# Antibody substitutions against an XRE family transcriptional regulator

Target, an XRE family transcriptional regulator (residues unprefixed): MTDPDDRFGMPDSAFKSARESHGLNSPVFRAGMYVPSRHEVATLSAAKLLPIVVDWMWESPSELIPNNDQISQLRAILLSRPDAAAPEVRELIVACEDYLKV

Starting antibody Fv (heavy chain H:, light chain L:, each numbered sequentially): VH: QVQLVQSGGEVKKPGASVKVSCKASGYTFTNRYISWVRQAPGQGLEWMGWINPKDGDTNYEQKFQGRVTMTTDTSTGTAYMELRSLTSDDTAVYYCARPFGFASSIFRKIAMRVWGQGTTVTVSS VL: DIQLTQSPDSLAVSLGERATINCKSSQSLLSSRYGLNDLAWYQQKPGQPPKLLIYWAKYRNSGVPDRFSGSGSGTDFTLTISSLQAEDVAVYYCQQGYDDIYTFGGGTKVDIK

Computed backbone of the complex, before any changes:
Amino acid sequence: MTDPDDRFGMPDSAFKSARESHGLNSPVFRAGMYVPSRHEVATLSAAKLLPIVVDWMWESPSELIPNNDQISQLRAILLSRPDAAAPEVRELIVACEDYLKV
Amino acid sequence: QVQLVQSGGEVKKPGASVKVSCKASGYTFTNRYISWVRQAPGQGLEWMGWINPKDGDTNYEQKFQGRVTMTTDTSTGTAYMELRSLTSDDTAVYYCARPFGFASSIFRKIAMRVWGQGTTVTVSS
Amino acid sequence: DIQLTQSPDSLAVSLGERATINCKSSQSLLSSRYGLNDLAWYQQKPGQPPKLLIYWAKYRNSGVPDRFSGSGSGTDFTLTISSLQAEDVAVYYCQQGYDDIYTFGGGTKVDIK
Repeated sequence: MTDPDDRFGMPDSAFKSARESHGLNSPVFRAGMYVPSRHEVATLSAAKLLPIVVDWMWESPSELIPNNDQISQLRAILLSRPDAAAPEVRELIVACEDYLKV
Repeated sequence: QVQLVQSGGEVKKPGASVKVSCKASGYTFTNRYISWVRQAPGQGLEWMGWINPKDGDTNYEQKFQGRVTMTTDTSTGTAYMELRSLTSDDTAVYYCARPFGFASSIFRKIAMRVWGQGTTVTVSS
Repeated sequence: DIQLTQSPDSLAVSLGERATINCKSSQSLLSSRYGLNDLAWYQQKPGQPPKLLIYWAKYRNSGVPDRFSGSGSGTDFTLTISSLQAEDVAVYYCQQGYDDIYTFGGGTKVDIK
């Protein structure tokens, strides 16, 4: 059973290292996360979720860049959402699929 | 942290060429396009073209086709823009910029999130 | 080529009041596959590079204050600053990337009245 508060298995040391590299006043750390939890991906409104996932997938520091297993899990949760057909969610699903092809 | 650091300002005569460099750091250089945008004094932004560092593919705005060459050096993580046959109309600040997303994804054309500090090129006779 | 027309060219707004900037595209920027518009908004202050505010017409870039919002679809787009602050004095540009060719609007200068 996967912990809903889990952040895709990202280790605490990666967050510590990223915090040290970006400082406490970084917009990403002021918002409280570079890596969403599994619960957040499943439940946040699409409008709130999109910028969070965009920042994680494309603007993360090297310590927090998602690997293929994490992107596969992200995609699976997005597909299971009731609003998977919404433009924001479809775009993220397609982005995950493109990520995994490389 | 992601940065684009450009070469210093240049003064050129009409007919000469200029080559501006853009050193990228903090991300995998070959995964993202680099765009070049210029801005003449007191004027708006003008997109010049992009380059995909992975394979060297380019797309130039029609106005610059034949006068511009964009290249990269993947070993140093540096993009270059060369503009030839300069005239006084080419006096501008030249920016490199990096969009969202991987070059291989549909997000490659989302807006320019990271910008270089700009390079002033002055063309005077 | 897709052309972007911004209006007004300049505008003066009292501190704390709403500023509204329009961008009109010569062609629709709406992706039929994804239902998203390939339209961005930038802020540029003197001596600085542009700063991304809004992407896909309505999504704020990280770190952009909530007073900035984007709206519109197809050919007509709006940037709104709900309560103008002194630090918002700048030139604002719209930009499209619909067909892998980027174009910018002519810019809108925002000043305090």

All structures and binding effects described here are computed predictions, not measurements.

## Mutant 1

What follows from F to P at position H:102, R to G at H:108 and W to I at L:56?

Result: Predicted affinity is much higher than the starting design's, and this becomes the current lead. Previously lacking a reliable placement, the antibody now docks with H:P102, in CDR-H3, against W58 and D98. H:G108 and L:I56 make no lasting contact, so removing bulk there may ease the approach, though no substitution is isolated.

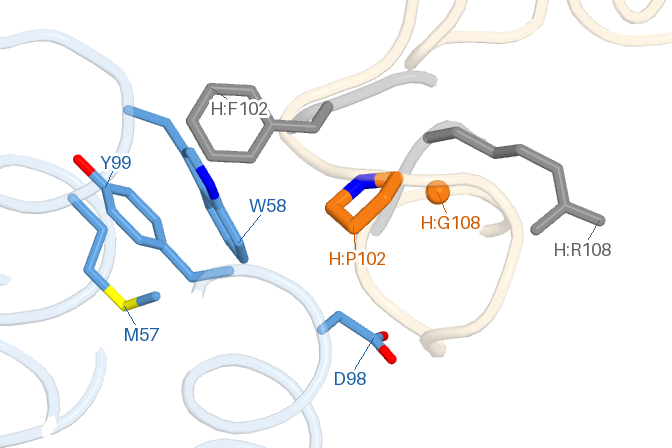
F to P at H:102 and R to G at H:108, with old side chains gray, new ones orange and target residues, including W58 and D98, blue. Dashes in these pictures mark polar contacts in a single prediction; some don't hold up in repeat predictions, and the text doesn't count them.

## Mutant 2

How do P to H at position H:102, R to N at H:113 and Y to K at L:59 fare?

Result: The mutant is predicted to bind far more weakly than the current lead, and cannot be placed reliably. In the lead, H:R113 forms a salt bridge with E59, while L:Y59, in CDR-L2, lies against A47, L50 and P51 and hydrogen-bonds to E88. Asparagine lacks the charge, and lysine probably suits that nonpolar patch poorly.

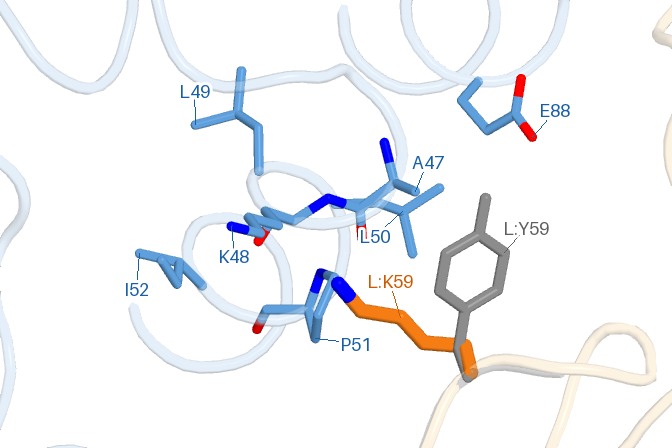
Y to K at L:59, overlaid on the lead's pose near A47, L50, P51 and E88.

## Mutant 3

What about F to D at position H:100, F to V at H:107 and R to N at H:113?

Result: Predicted affinity is much lower, and docking is uncertain. The lead's H:F107 nestles among L50, V54, W58, E91, L92 and A95, with H:F100 also meeting V54. Valine may underfill this largely hydrophobic site, and aspartate brings charge beside it.

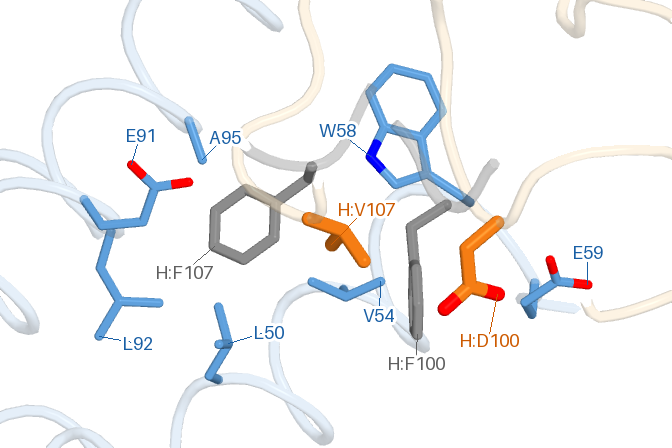
F to V at H:107 and F to D at H:100, with L50, V54 and W58.

## Mutant 4

What happens with F to Y at position H:107, R to N at L:33 and Y to D at L:59?

Result: This antibody is predicted to bind much more weakly, with no settled orientation. Tyrosine may bury a hydroxyl in the hydrophobic site around H:F107, while L:D59 could repel E88. L:R33 only grazes R90 in the lead.

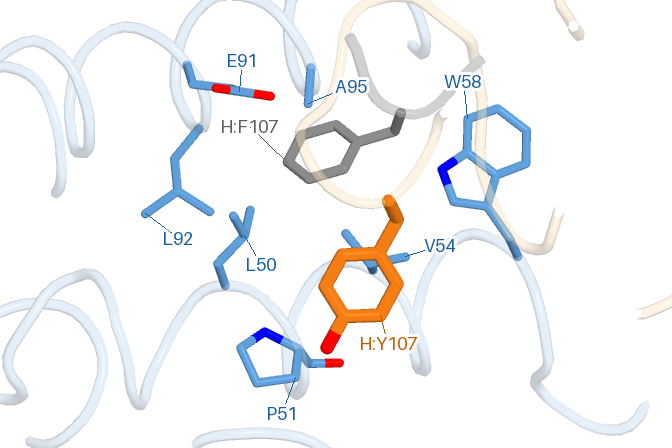
F to Y at H:107 among L50, V54, W58 and A95.

## Mutant 5

What does isoleucine do in G to I at position H:101, Y to I at L:55 and R to I at L:60?

Result: Predicted affinity is far lower, and no dependable complex emerges. H:G101 skims W58 in the lead, perhaps leaving little room for a branched side chain. The framework residue L:Y55 also loses the ring that rests on L50.

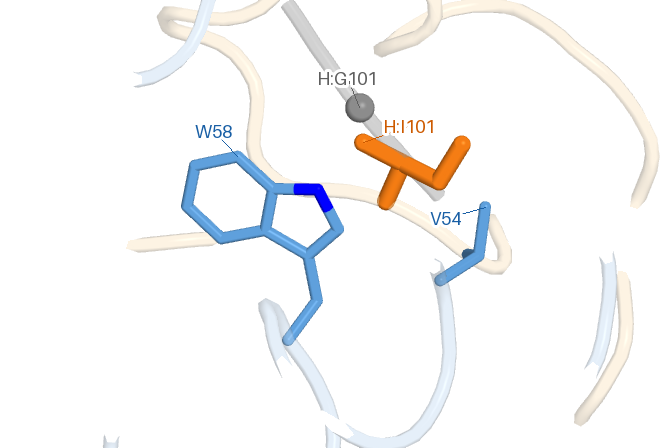
G to I at H:101 beside V54 and W58.

## Mutant 6

What is the effect of S to A at position H:104, R to L at H:113 and Y to F at L:34?

Result: Much lower affinity is predicted, with the binding geometry unresolved. Alanine cannot make H:S104's hydrogen bond to D98, nor leucine H:R113's salt bridge to E59. L:Y34 meets E91 and bonds to R90 through its backbone, which phenylalanine could also do, so the heavy-chain losses may matter more.

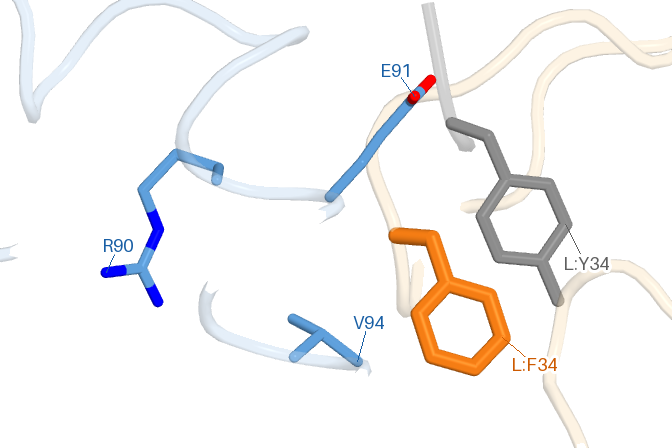
Y to F at L:34 near R90, E91 and V94.

## Mutant 7

How does the design respond to S to Y at position H:104, L to H at L:36 and Y to L at L:59?

Result: It is predicted to bind far more weakly and lacks a trustworthy fit. Leucine keeps L:59 hydrophobic but offers neither a flat ring nor a hydroxyl. Tyrosine may crowd D98, and histidine may disturb L:L36's packing against P87 and E88.

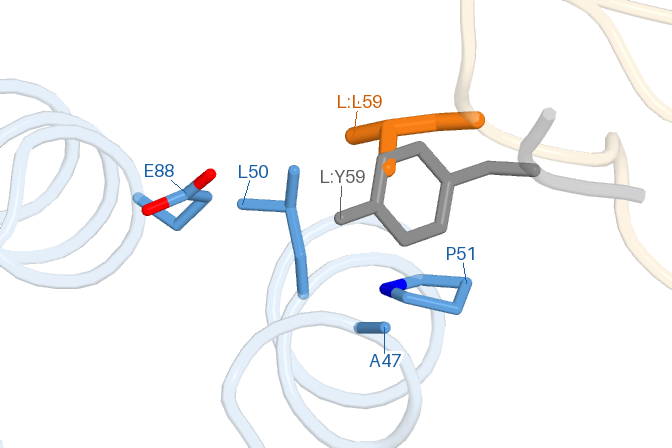
Y to L at L:59 with A47, L50, P51 and E88.

## Mutant 8

What comes of F to I at position H:107, G to D at L:35 and Y to M at L:59?

Result: Predicted affinity is much lower, without a clear docking position. Both replaced rings contact L50 in the lead, suggesting that shape matters alongside hydrophobicity. Aspartate at L:35, where glycine brushes P87 and R90, could also strain CDR-L1.

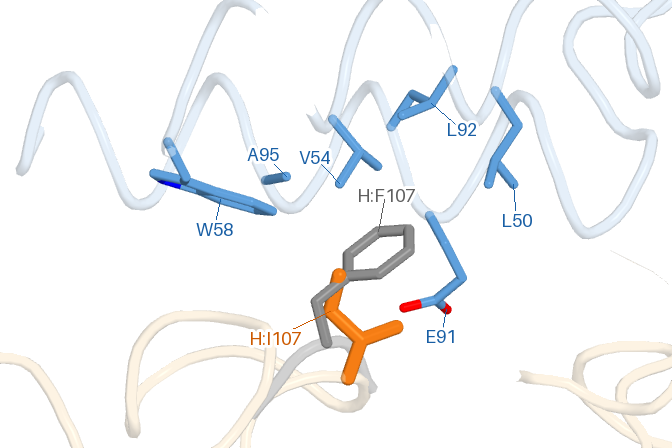
F to I at H:107, overlaid on the lead's pose near L50, V54 and W58.

## Mutant 9

Where do R to Y at position H:32, Y to F at L:55 and S to G at L:62 take the design?

Result: The mutant is predicted to bind much more weakly, and its placement is doubtful. Glycine removes the side chain of L:S62, a residue that touches A31 and hydrogen-bonds to D55. Phenylalanine could still cover L50, and H:R32 only brushes W58, so the contacts hardly explain so large a drop.

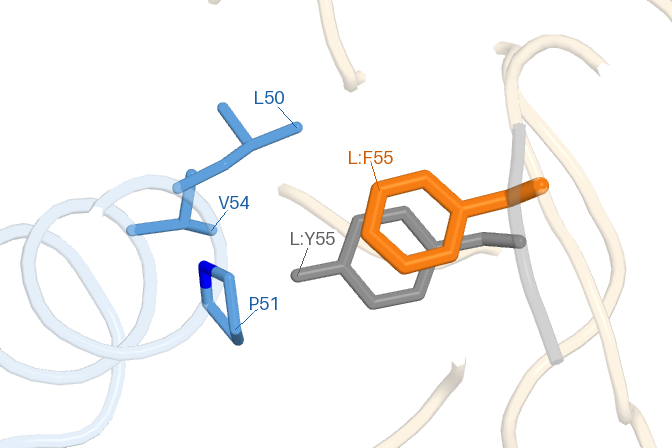
Y to F at L:55 beside L50, P51 and V54.

## Mutant 10

What do G to S at position H:101, S to P at H:104 and R to N at L:60 produce?

Result: Predicted affinity is lower. H:S101 now presses on W58, H:F100 reaches E59, and L:60 still grazes P51. However, H:P104 loses the hydrogen bond to D98, H:I106 leaves E91, and H:F107 leaves A95. Proline may bend CDR-H3 unfavorably.

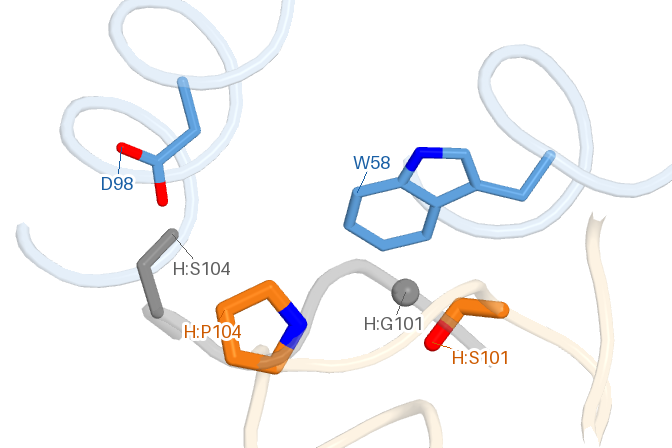
G to S at H:101 and S to P at H:104, with W58 and D98.

## Mutant 11

How about R to Y at position H:98, S to E at H:105 and Y to D at L:34?

Result: Far lower affinity is predicted, with no convincing arrangement. Tyrosine cannot keep H:R98's salt bridge to E59. Both new carboxylates replace residues near E91, where like charges probably repel.

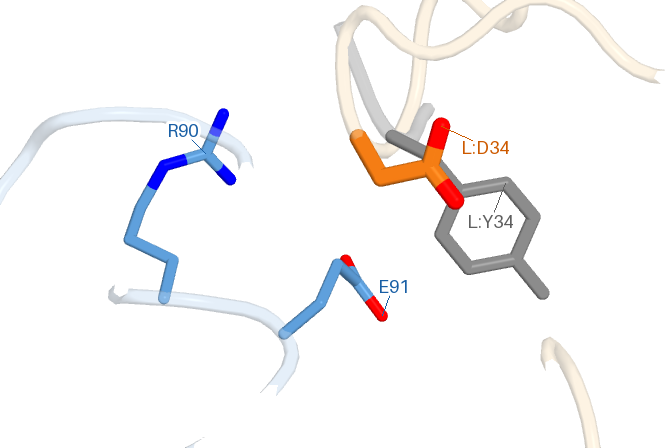
Y to D at L:34 near R90 and E91.

## Mutant 12

What follows from R to Y at position H:32, G to I at H:101 and Y to V at L:59?

Result: This combination is predicted to bind much more weakly and docks ambiguously. Valine probably cannot span L:Y59's patch from A47 to E88. The other substitutions may turn glancing contacts with W58 into crowding.

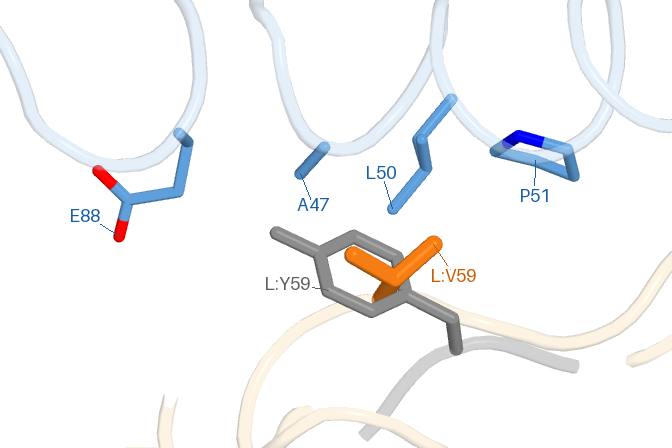
Y to V at L:59 with A47, L50, P51 and E88.

## Mutant 13

What happens with F to M at position H:100, S to N at H:104 and Y to N at L:34?

Result: Predicted affinity is higher, and all three substitutions join the current lead. H:M100 touches V54, W58 and E59 only lightly, H:N104 gives up the hydrogen bond to D98, and L:N34 keeps E91 but loses the bond to R90. H:F107 also leaves W58 and A95, and L:K58 loses its salt bridge to E88. A new salt bridge from H:R32 to E59 may compensate, but the contacts explain the gain only partly.

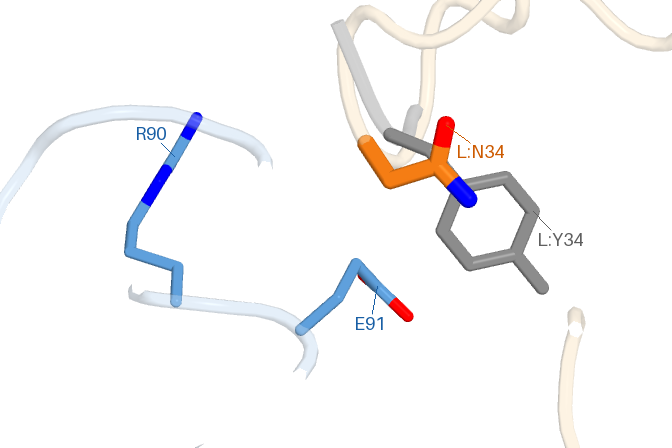
Y to N at L:34 near R90 and E91.

## Mutant 14

How do P to S at position H:102, N to Y at L:34 and S to D at L:62 fare?

Result: Against the current lead, predicted affinity is much lower, and the orientation is uncertain. Mutant 1 accommodates L:Y34, so the other substitutions seem likelier causes. Serine may loosen the loop where H:P102 meets W58, and L:D62 puts charge beside A31, possibly near D55.

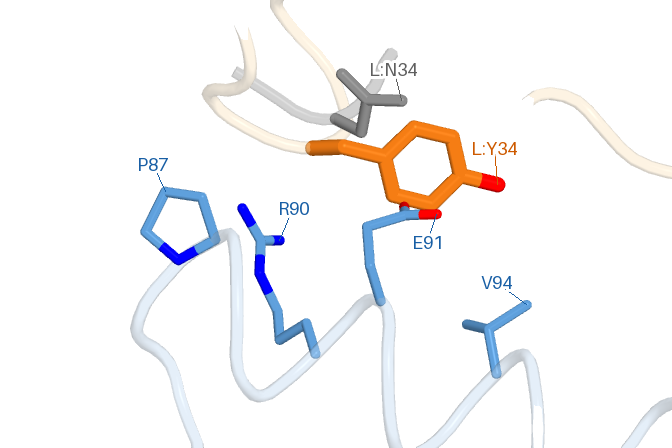
N to Y at L:34, overlaid on the lead's pose near R90, E91 and V94.

## Mutant 15

What comes of I to G at position H:106, G to L at L:35, Y to N at L:55 and R to L at L:60?

Result: The antibody is predicted to bind far more weakly. It shifts, and none of the new residues holds the target. H:106 leaves E91, L:55 leaves L50, L:Y59 leaves P51, and H:R32's bridge to E59 breaks. New packing of H:S105 against W58 apparently cannot offset this.

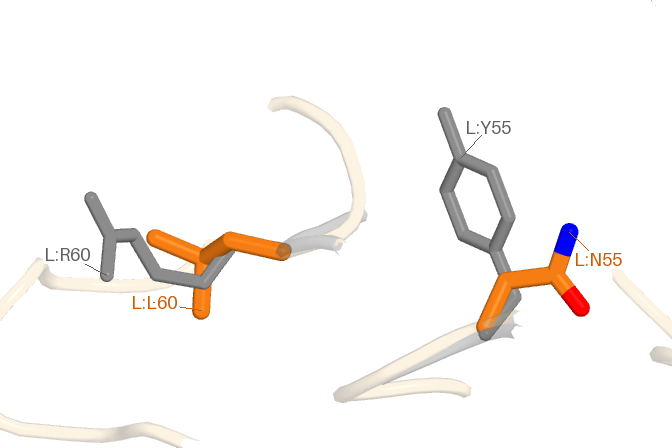
Y to N at L:55 and R to L at L:60, with the lead overlaid on the new pose and no target residue close enough to draw.

## Mutant 16

What is the effect of I to P at position H:106, R to N at H:113 and R to Y at L:60?

Result: Predicted affinity is far lower, with no reliable complex. The lead's H:R113 bridges both D55 and E59, which short, neutral asparagine cannot do. Proline may also distort CDR-H3 where H:I106 meets E91, whereas L:R60 merely skims P51.

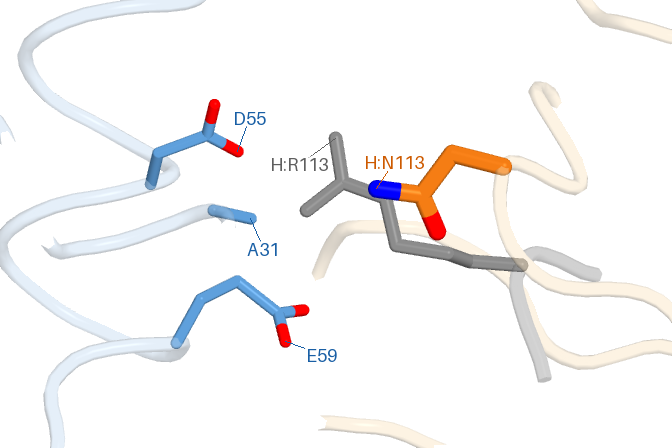
R to N at H:113 with A31, D55 and E59.

## Mutant 17

What about R to K at position H:32, L to F at L:36, N to D at L:61 and G to S at L:97?

Result: This mutant is predicted to bind more tightly and becomes the current lead. H:K32 preserves the bridge to E59 and the hydrogen bond to W58's backbone. L:F36 lies against E91 and V94, where leucine meets P87 and E91, while L:D61 and L:S97 make no persistent contact.

The antibody shifts, bringing H:N104 to V102 and H:S105 to W58 and a hydrogen bond with D98. These gains may outweigh the lost packing of H:I106 and L:N34 against E91 and L:Y59's lost bond to E88. No single substitution can be credited.

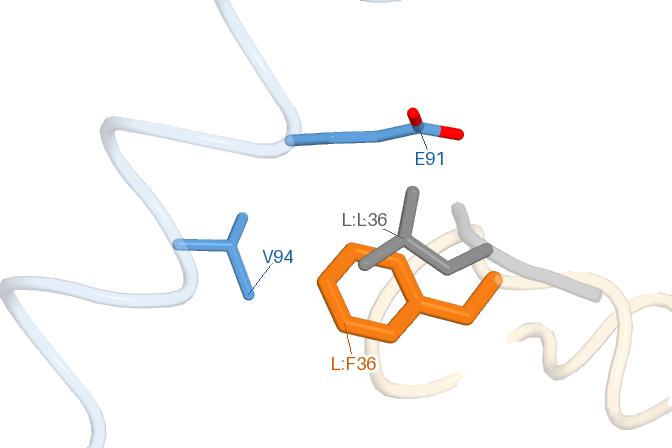
L to F at L:36 near E91 and V94, with the previous lead overlaid on the new pose.

## Mutant 18

What do K to N at position H:32, S to N at H:105, N to I at L:34 and G to Y at L:35 produce?

Result: Much lower affinity is predicted, and docking is unresolved. H:N32 lacks the charge to pair with E59, and H:N105 may fit poorly between W58 and D98. The light-chain substitutions could crowd their formerly slight contacts with V94 and E91.

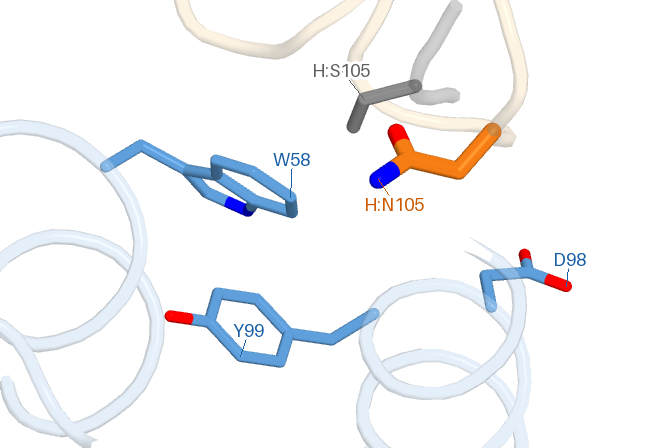
S to N at H:105 with W58, D98 and Y99.

## What the target wants

The best design overall is mutant 17, which also carries the substitutions of mutants 1 and 13. Its predicted affinity is much higher than the starting design's, and its interface is modelled with confidence.

Final sequence: VH: QVQLVQSGGEVKKPGASVKVSCKASGYTFTNKYISWVRQAPGQGLEWMGWINPKDGDTNYEQKFQGRVTMTTDTSTGTAYMELRSLTSDDTAVYYCARPMGPANSIFGKIAMRVWGQGTTVTVSS VL: DIQLTQSPDSLAVSLGERATINCKSSQSLLSSRNGFNDLAWYQQKPGQPPKLLIYIAKYRDSGVPDRFSGSGSGTDFTLTISSLQAEDVAVYYCQQSYDDIYTFGGGTKVDIK

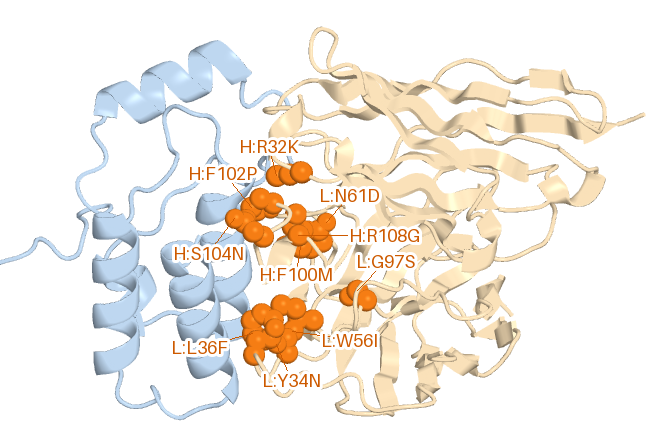
The final complex, with the target pale blue, the binder pale orange and side chains that differ from the start as orange spheres.

The predictions favor aromatic rings on the target's helices: H:F107 against V54, W58 and A95, L:Y55 and L:Y59 around L50, and L:F36 against E91 and V94. They also favor positive side chains facing its acids: H:K32, H:R98 and H:R113 at E59, with H:R113 reaching D55 too, and L:K58 at E88 and E91. In CDR-H3, compact H:P102 and H:S105 fit against W58, H:S105 and the backbone of H:I106 hydrogen-bond to D98, and H:N104 meets V102.

Because substitutions come in groups, these preferences are inferences. The predictions disfavor combinations that replace the rings at H:107, L:55 or L:59, remove positive charge near E59, add acids near E88 or E91, or enlarge the glycines at H:101 and L:35.